Point mutations in a nanobody against a Povalibacter surface antigen

The target was a surface antigen from Povalibacter, possibly a single domain of the full protein. Its site combined helices, loops and strands, with many nonpolar side chains and some polar and charged ones. All structures and binding effects described here were computed, and none was measured.

Target sequence: MNTRVLLSALAMSTVLLSSGASAAGLGFLKNSPLYYFTQADMKLMNEAARAVLDAPEPHGQREWKNPKTGYSGKVESLGNFRSADGETCRKLKLWNQAKGIESESVFPVCKTEKGDWQLASGKELTKV

Starting nanobody sequence: EVQLVESGGGLVQAGGSLRLSCVASGIDVQISLLAWYRQPPGNERDWVATIVFLPLYYADSVKGRFTVSRDNAKNTLYLQMNSLEPEDTATYYCWDHYNDIWGQGTLVTVSS

Predicted structure:
Amino acid sequence: MNTRVLLSALAMSTVLLSSGASAAGLGFLKNSPLYYFTQADMKLMNEAARAVLDAPEPHGQREWKNPKTGYSGKVESLGNFRSADGETCRKLKLWNQAKGIESESVFPVCKTEKGDWQLASGKELTKV
Amino acid sequence: EVQLVESGGGLVQAGGSLRLSCVASGIDVQISLLAWYRQPPGNERDWVATIVFLPLYYADSVKGRFTVSRDNAKNTLYLQMNSLEPEDTATYYCWDHYNDIWGQGTLVTVSS
């Protein structure tokens, strides 16, 4: 297989798509710290969230800060819940800040059979 | 090297369902801001849906019919498309915000 041919096809594809069309339609996110986060900020937030969700404490919390960006956040579990289907669930409170913008939101999440946590918007959750 | 590869497109009758996949390499989908876009024949590329950590965002035209999800073990983003209509006919692309990288696209044709 000719490696040069494969690289050329891939490069032409990426060049064509990077000419500014990529930003279209995301203006609604500019009022959220998440829009400004780098991948490193997202990693820190995700690690804090996983630590809080995977811990046995029903009301754990964890802060994170990226010293390079100055961005930061806080993750809190608001207790244990159960879905109508018997799933183990938590309500995850996220506070984040970037660029002088801050947000706070609560996300219901339920544990899958594989042990991952997934968004459970719209599910009826009962406090345990 | 960051790469996104879409699959799962095809021909389907109106009212049908398809699940598109976007397999990522060189990034971790769990900590990425990822979006689905679509380009109808002869038209501009339109935003469809975004996932960033937990929040999910959908274009009004697809709310209630399309669902975004991730499989972290497979490093894959999904678009479940239900109740398909002929106006959903398009090439569907996934996009990574941080690297500004697009996949090659997968064609979805919805016949009446």

Residues are numbered sequentially along each chain, without an antibody numbering scheme. The 112-residue nanobody initially contacted the target through its framework and all three complementarity-determining regions (CDRs). Each mutation was made in the best design so far and compared with it.

Trial 1. For F53L in CDR2, predicted binding fell sharply. Phe53 had lain against target Met45, Asn46, Ala49 and Leu94, bridging helix and strand. Leucine retained only Met45, the nanobody shifted, and its Pro55 left target Leu34. The smaller side chain probably could not fill the space occupied by the ring.

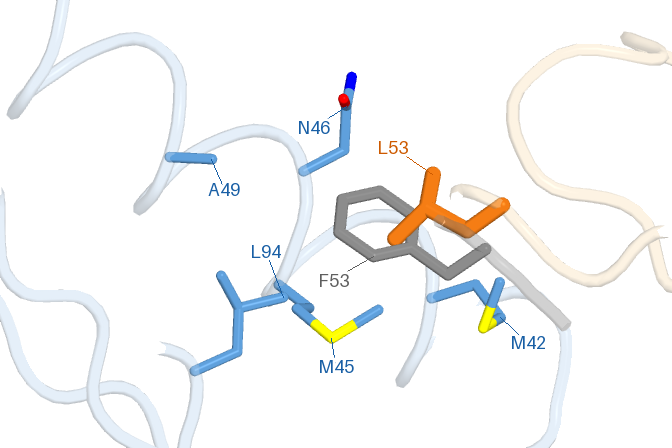
F53L near target Met42, Met45, Asn46, Ala49 and Leu94, with the old side chain in gray, the new one in orange and target residues in blue. Throughout, dashed lines are the polar contacts of just the one model drawn; the text counts only contacts that most of the models share.

Trial 2. With T50W in CDR2, the starting design was expected to remain much the better binder. Thr50 had only grazed target Leu26 and Leu29. Tryptophan pressed against Leu29 and Leu34, but the pose moved, and the nanobody lost contacts with target Asn46, Leu94 and Phe107. The bulky indole may have levered other parts of the interface apart.

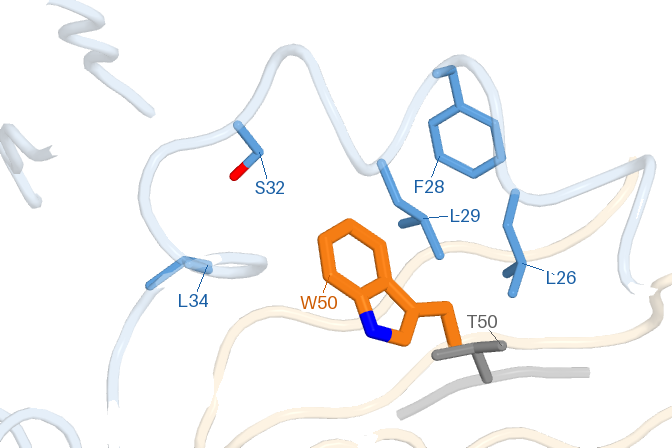
T50W near target Leu26, Phe28, Leu29, Ser32 and Leu34.

Trial 3. I101F in CDR3 matched the starting design in predicted binding. Neither side chain made a lasting contact with the target, so the ring had no evident partner. A new contact between framework Trp47 and target Gly25 brought no clear benefit.

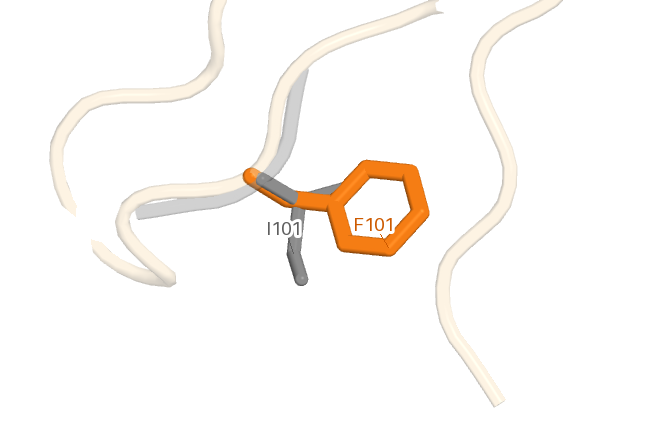
I101F, with the old nanobody laid onto the new pose and no target residue close enough to draw.

Trial 4. For I101H, computed binding was flat. Histidine, like isoleucine, had no steady partner, although framework Tyr37 gained a hydrogen bond to the backbone of target Ala23. Position 101 apparently accepted both polar and nonpolar residues because it lay outside the interface.

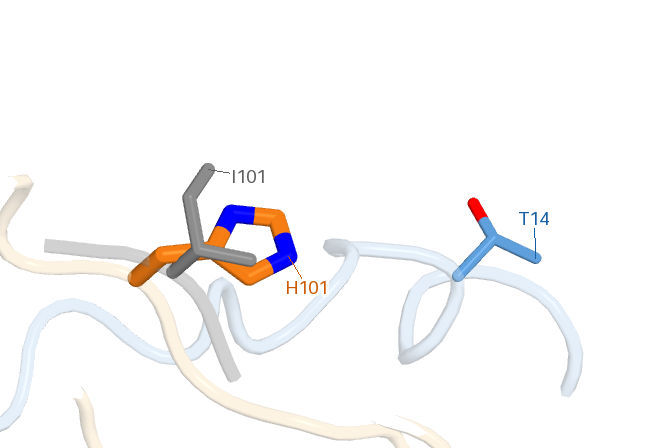
I101H near target Thr14.

Trial 5. T50D left the starting design the stronger predicted binder by a wide margin. Threonine had sat at the edge of target Leu26 and Leu29, whereas the aspartate variant could not be placed reliably, leaving its contacts unknown. Burying a carboxylate beside leucines would be costly, a plausible but unconfirmed explanation.

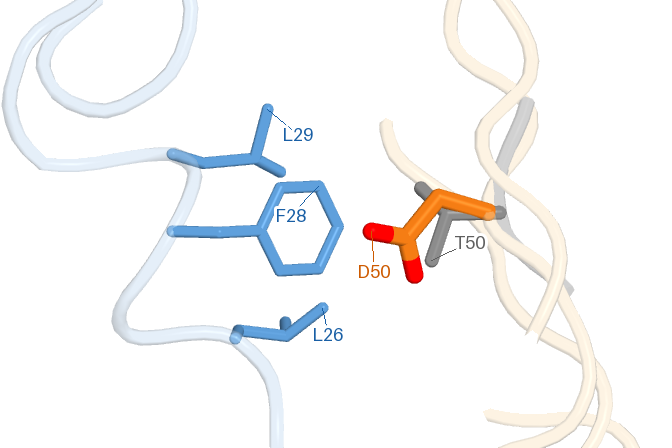
T50D near target Leu26, Phe28 and Leu29, with the variant laid onto the earlier design's pose.

Trial 6. L33F in CDR1 outperformed the starting design in predicted binding. Leu33 had only brushed target Leu26, Leu29 and Leu34. Phenylalanine settled against Leu29 and Tyr35, while the nanobody's His97 ceased to pack against that tyrosine. The larger ring probably filled a loosely occupied nonpolar space, and L33F was carried forward.

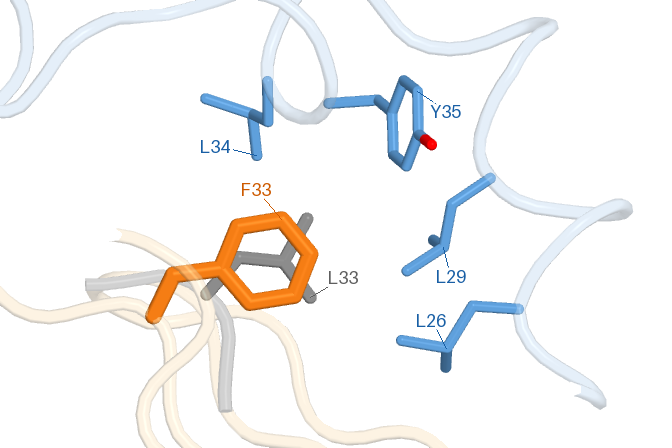
L33F near target Leu26, Leu29, Leu34 and Tyr35.

Trial 7. For H97R in CDR3, predicted binding rose. His97 had by now been only marginally in contact with target Tyr35; arginine lay against it and hydrogen-bonded to its backbone, probably helped by its longer reach. The backbone of nanobody Ile31 gained a hydrogen bond to target Gln39, and Tyr98 reached target Phe37. Although Gln30 lost its hydrogen bond to target Asn46 and Phe33 left Tyr35, H97R was retained alongside L33F.

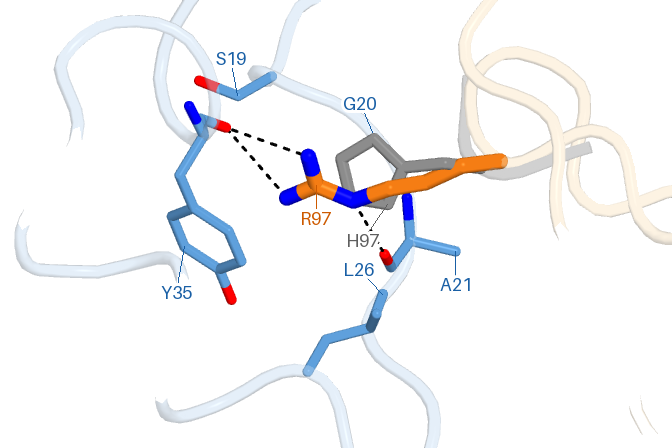
H97R near target Ser19, Gly20, Ala21, Leu26 and Tyr35.

Trial 8. Against Y98N in CDR3, the best design so far remained the better modelled binder. Tyr98 had covered target Phe37, Thr38, Gln39 and Met42 and hydrogen-bonded to the Phe37 backbone. Asparagine touched only Gln39. Nanobody Gln30 and Ser32 gained hydrogen bonds, but Ile31 lost its bond to Gln39 and Phe53 left target Met42. The short amide may have covered too little surface.

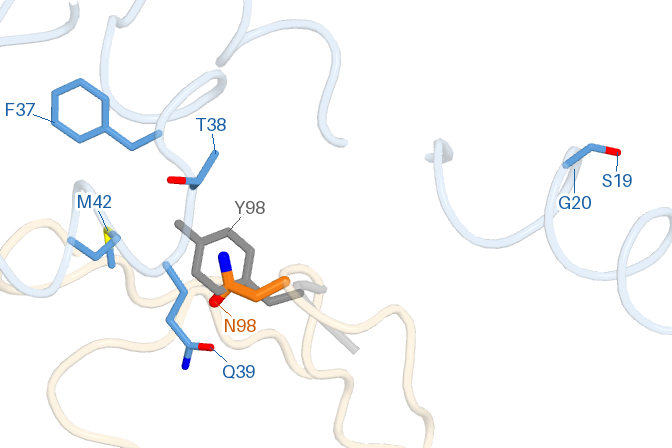
Y98N near target Phe37, Thr38, Gln39 and Met42.

Trial 9. Q30E in CDR1 was predicted to bind about as well as the best design so far. Gln30 had rested on target Asn46; glutamate kept this contact, hydrogen-bonded to it and formed a salt bridge with target Arg50. The cost of stripping water from the charged groups may have offset these gains, and the mutation was not kept.

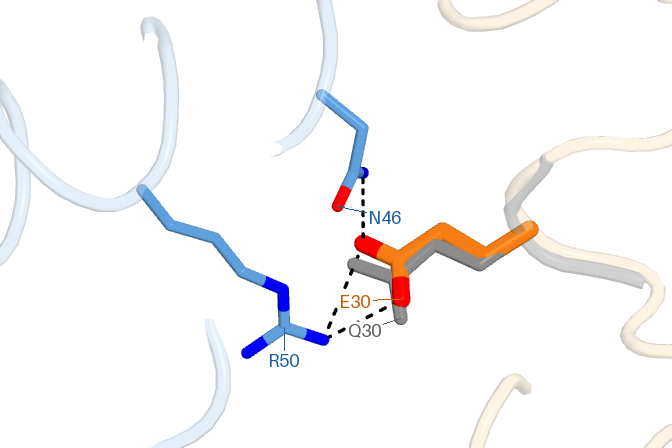
Q30E near target Asn46 and Arg50.

Trial 10. For V52I in CDR2, expected binding was essentially unchanged. Valine had contacted target Leu34 and Met42, and isoleucine added Leu29, while nanobody Leu54 reached target Leu94. The extra carbon seemed to fit this nonpolar patch without offering an advantage.

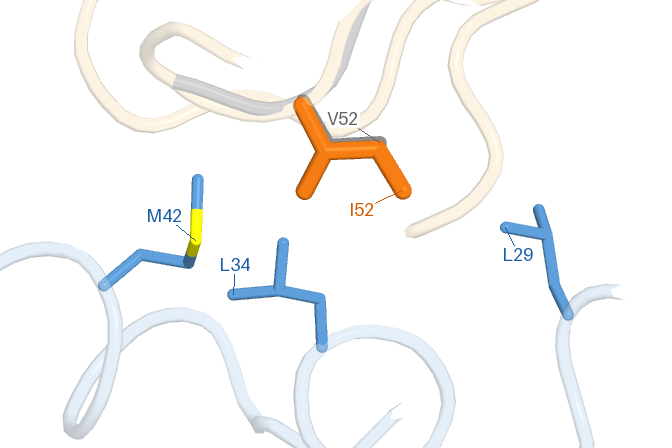
V52I near target Leu29, Leu34 and Met42.

Trial 11. T50W, now combined with L33F and H97R, left the best design so far the stronger predicted binder. Where threonine had skimmed target Leu26 and Leu29, tryptophan lay against Gly25, Leu26, Phe28 and Leu29, but nanobody Leu54 lost target Leu119. The penalty was milder than in trial 2, yet bulk here again appeared to cost packing elsewhere.

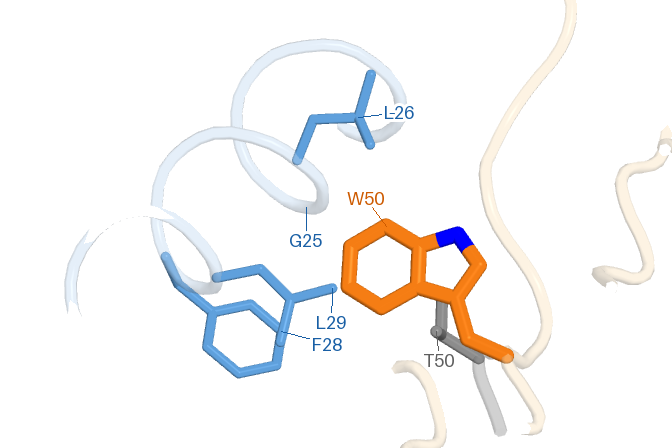
T50W near target Gly25, Leu26, Phe28 and Leu29.

Trial 12. L56I in CDR2 was level with the best design so far in computed binding. Both isomers rested on target Leu119, and no other contact changed. This strand residue seemed indifferent to where its aliphatic partner branched.

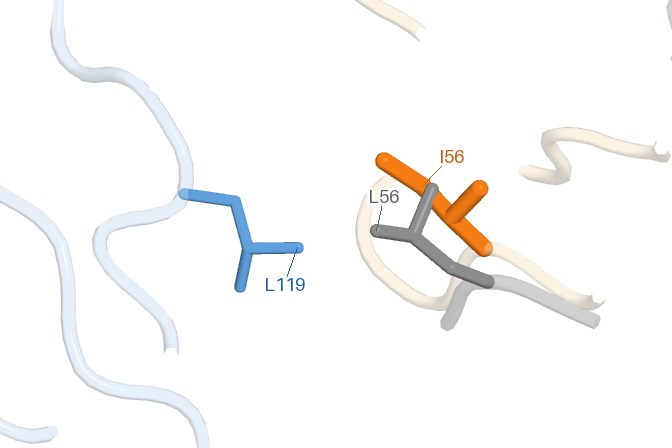
L56I near target Leu119.

Trial 13. For I31L in CDR1, predicted binding held steady. Isoleucine had contacted target Gln39, Met42, Lys43 and Asn46 along a helix, with a backbone hydrogen bond to Gln39. Leucine kept only Lys43 and Asn46, while nanobody Gln30 recovered its hydrogen bond to Asn46, which may have compensated.

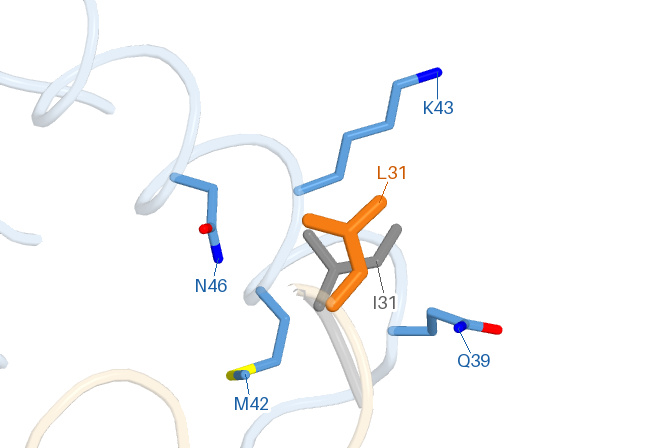
I31L near target Gln39, Met42, Lys43 and Asn46.

Trial 14. With Y98R, the best design so far was matched as a predicted binder. Like asparagine, arginine kept only target Gln39, giving up the tyrosine's contacts with Phe37, Thr38 and Met42, and the same losses followed at nanobody Ile31 and Phe53. Here, however, Phe33 regained target Tyr35 and framework Tyr37 settled against target Ala24. These gains may have helped, but the contacts did not fully explain why arginine was tolerated.

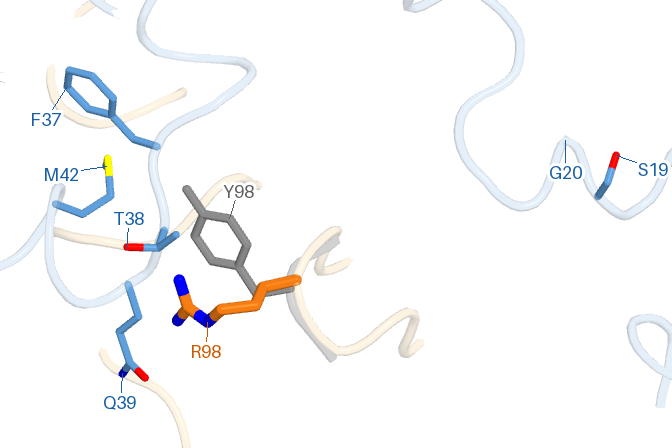
Y98R near target Phe37, Thr38, Gln39 and Met42.

Trial 15. D100M in CDR3 drew even with the best design so far in modelled binding. Aspartate had no stable partner; methionine reached target Ser19, and nanobody Trp102 met target Ser22. Small polar serines probably offered these hydrophobic side chains little to bury.

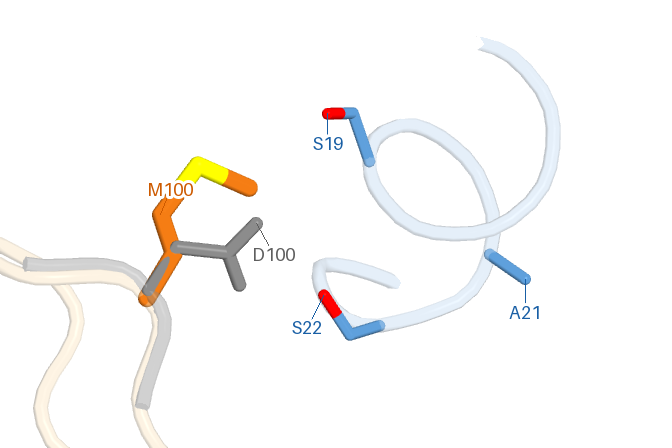
D100M near target Ser19, Ala21 and Ser22.

Trial 16. For P55L in CDR2, predicted binding increased. Proline had touched target Leu34 and Phe107, whereas leucine contacted only Phe107. Nanobody Val52 also lost Leu34, and Ile31 and Phe53 lost target Met42. Framework Asn72 now met target Asp116, while Asp71 and Lys74 approached the like charges of target Asp116 and Lys114, respectively. These mixed changes did not account for the gain, though removing proline's backbone constraint may have let the loop reseat. P55L was carried forward.

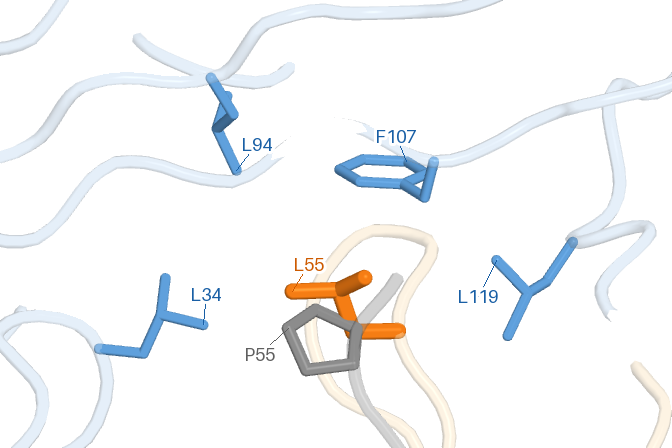
P55L near target Leu34, Leu94, Phe107 and Leu119.

Trial 17. With F33Y in CDR1, the best design so far was expected to stay the better binder. Phenylalanine had contacted target Leu29, and tyrosine added Leu26, but framework Tyr37 lost its hydrogen bond to the backbone of target Ala24. The added hydroxyl may have been poorly accommodated among the leucines.

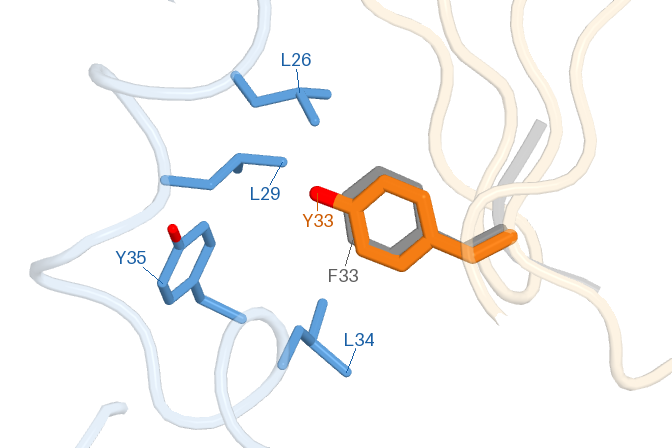
F33Y near target Leu26, Leu29, Leu34 and Tyr35.

Trial 18. L54V in CDR2 underperformed the best design so far in predicted binding. Both residues contacted target Phe107, and the like-charge approaches of framework Asp71 and Lys74 disappeared, so the contacts gave no clear reason for the decline. The shorter valine may have fitted less snugly against the target's strands.

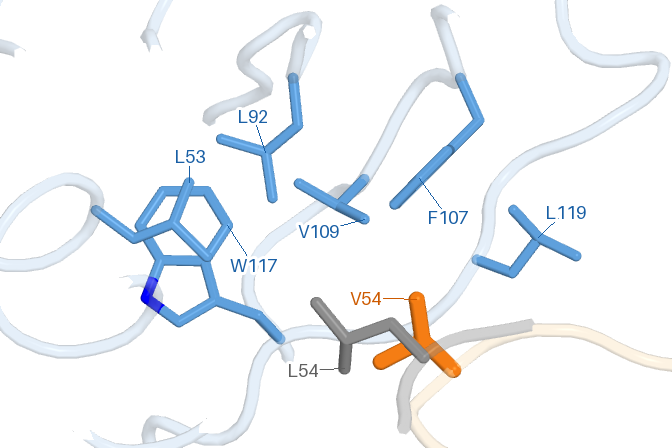
L54V near target Leu53, Leu92, Phe107, Val109, Trp117 and Leu119.

The best design overall carried L33F, H97R and P55L. It was predicted to bind far better than the starting nanobody, and its interface was modelled with confidence.

Final nanobody sequence: EVQLVESGGGLVQAGGSLRLSCVASGIDVQISFLAWYRQPPGNERDWVATIVFLLLYYADSVKGRFTVSRDNAKNTLYLQMNSLEPEDTATYYCWDRYNDIWGQGTLVTVSS

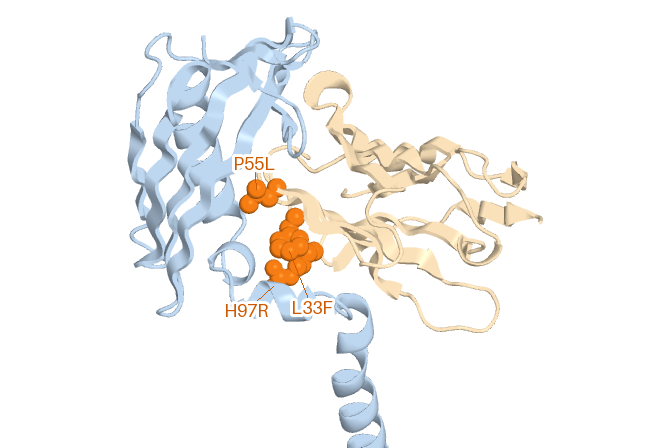
The final complex, with the target in pale blue, the nanobody in pale orange and the side chains that differ from the start as orange spheres.

Overall, the predictions favored nonpolar coverage of the target, bordered by hydrogen bonds to its backbone. Nanobody position 53 preferred phenylalanine to leucine for spanning target Met45, Asn46, Ala49, Leu94 and, in the final design, Phe107. Leucines at 54 and 55 suited Phe107, and either leucine or isoleucine at 56 suited Leu119. Around target Leu26, Phe28 and Leu29, phenylalanine was favored at 33, accompanied by the untested Trp47, Tyr57 and Trp95.

Among polar contacts, the predictions favored arginine at 97, bonded to the backbone of target Tyr35. Tyrosine at 98 bonded to the backbone of target Phe37, although arginine served about equally without that bond. In the final model, framework Tyr37 bonded to the target Ala24 backbone, Asn72 to target Asp116, and Asp71 formed a salt bridge with target Lys114; none of these positions was varied.

The predictions disfavored tryptophan or aspartate in place of the small Thr50, a hydroxyl on the ring at 33, smaller side chains at 53 and 54, and asparagine at 98. The mutations tried at 30, 31, 52, 100 and 101 made little predicted difference, even when they added contacts.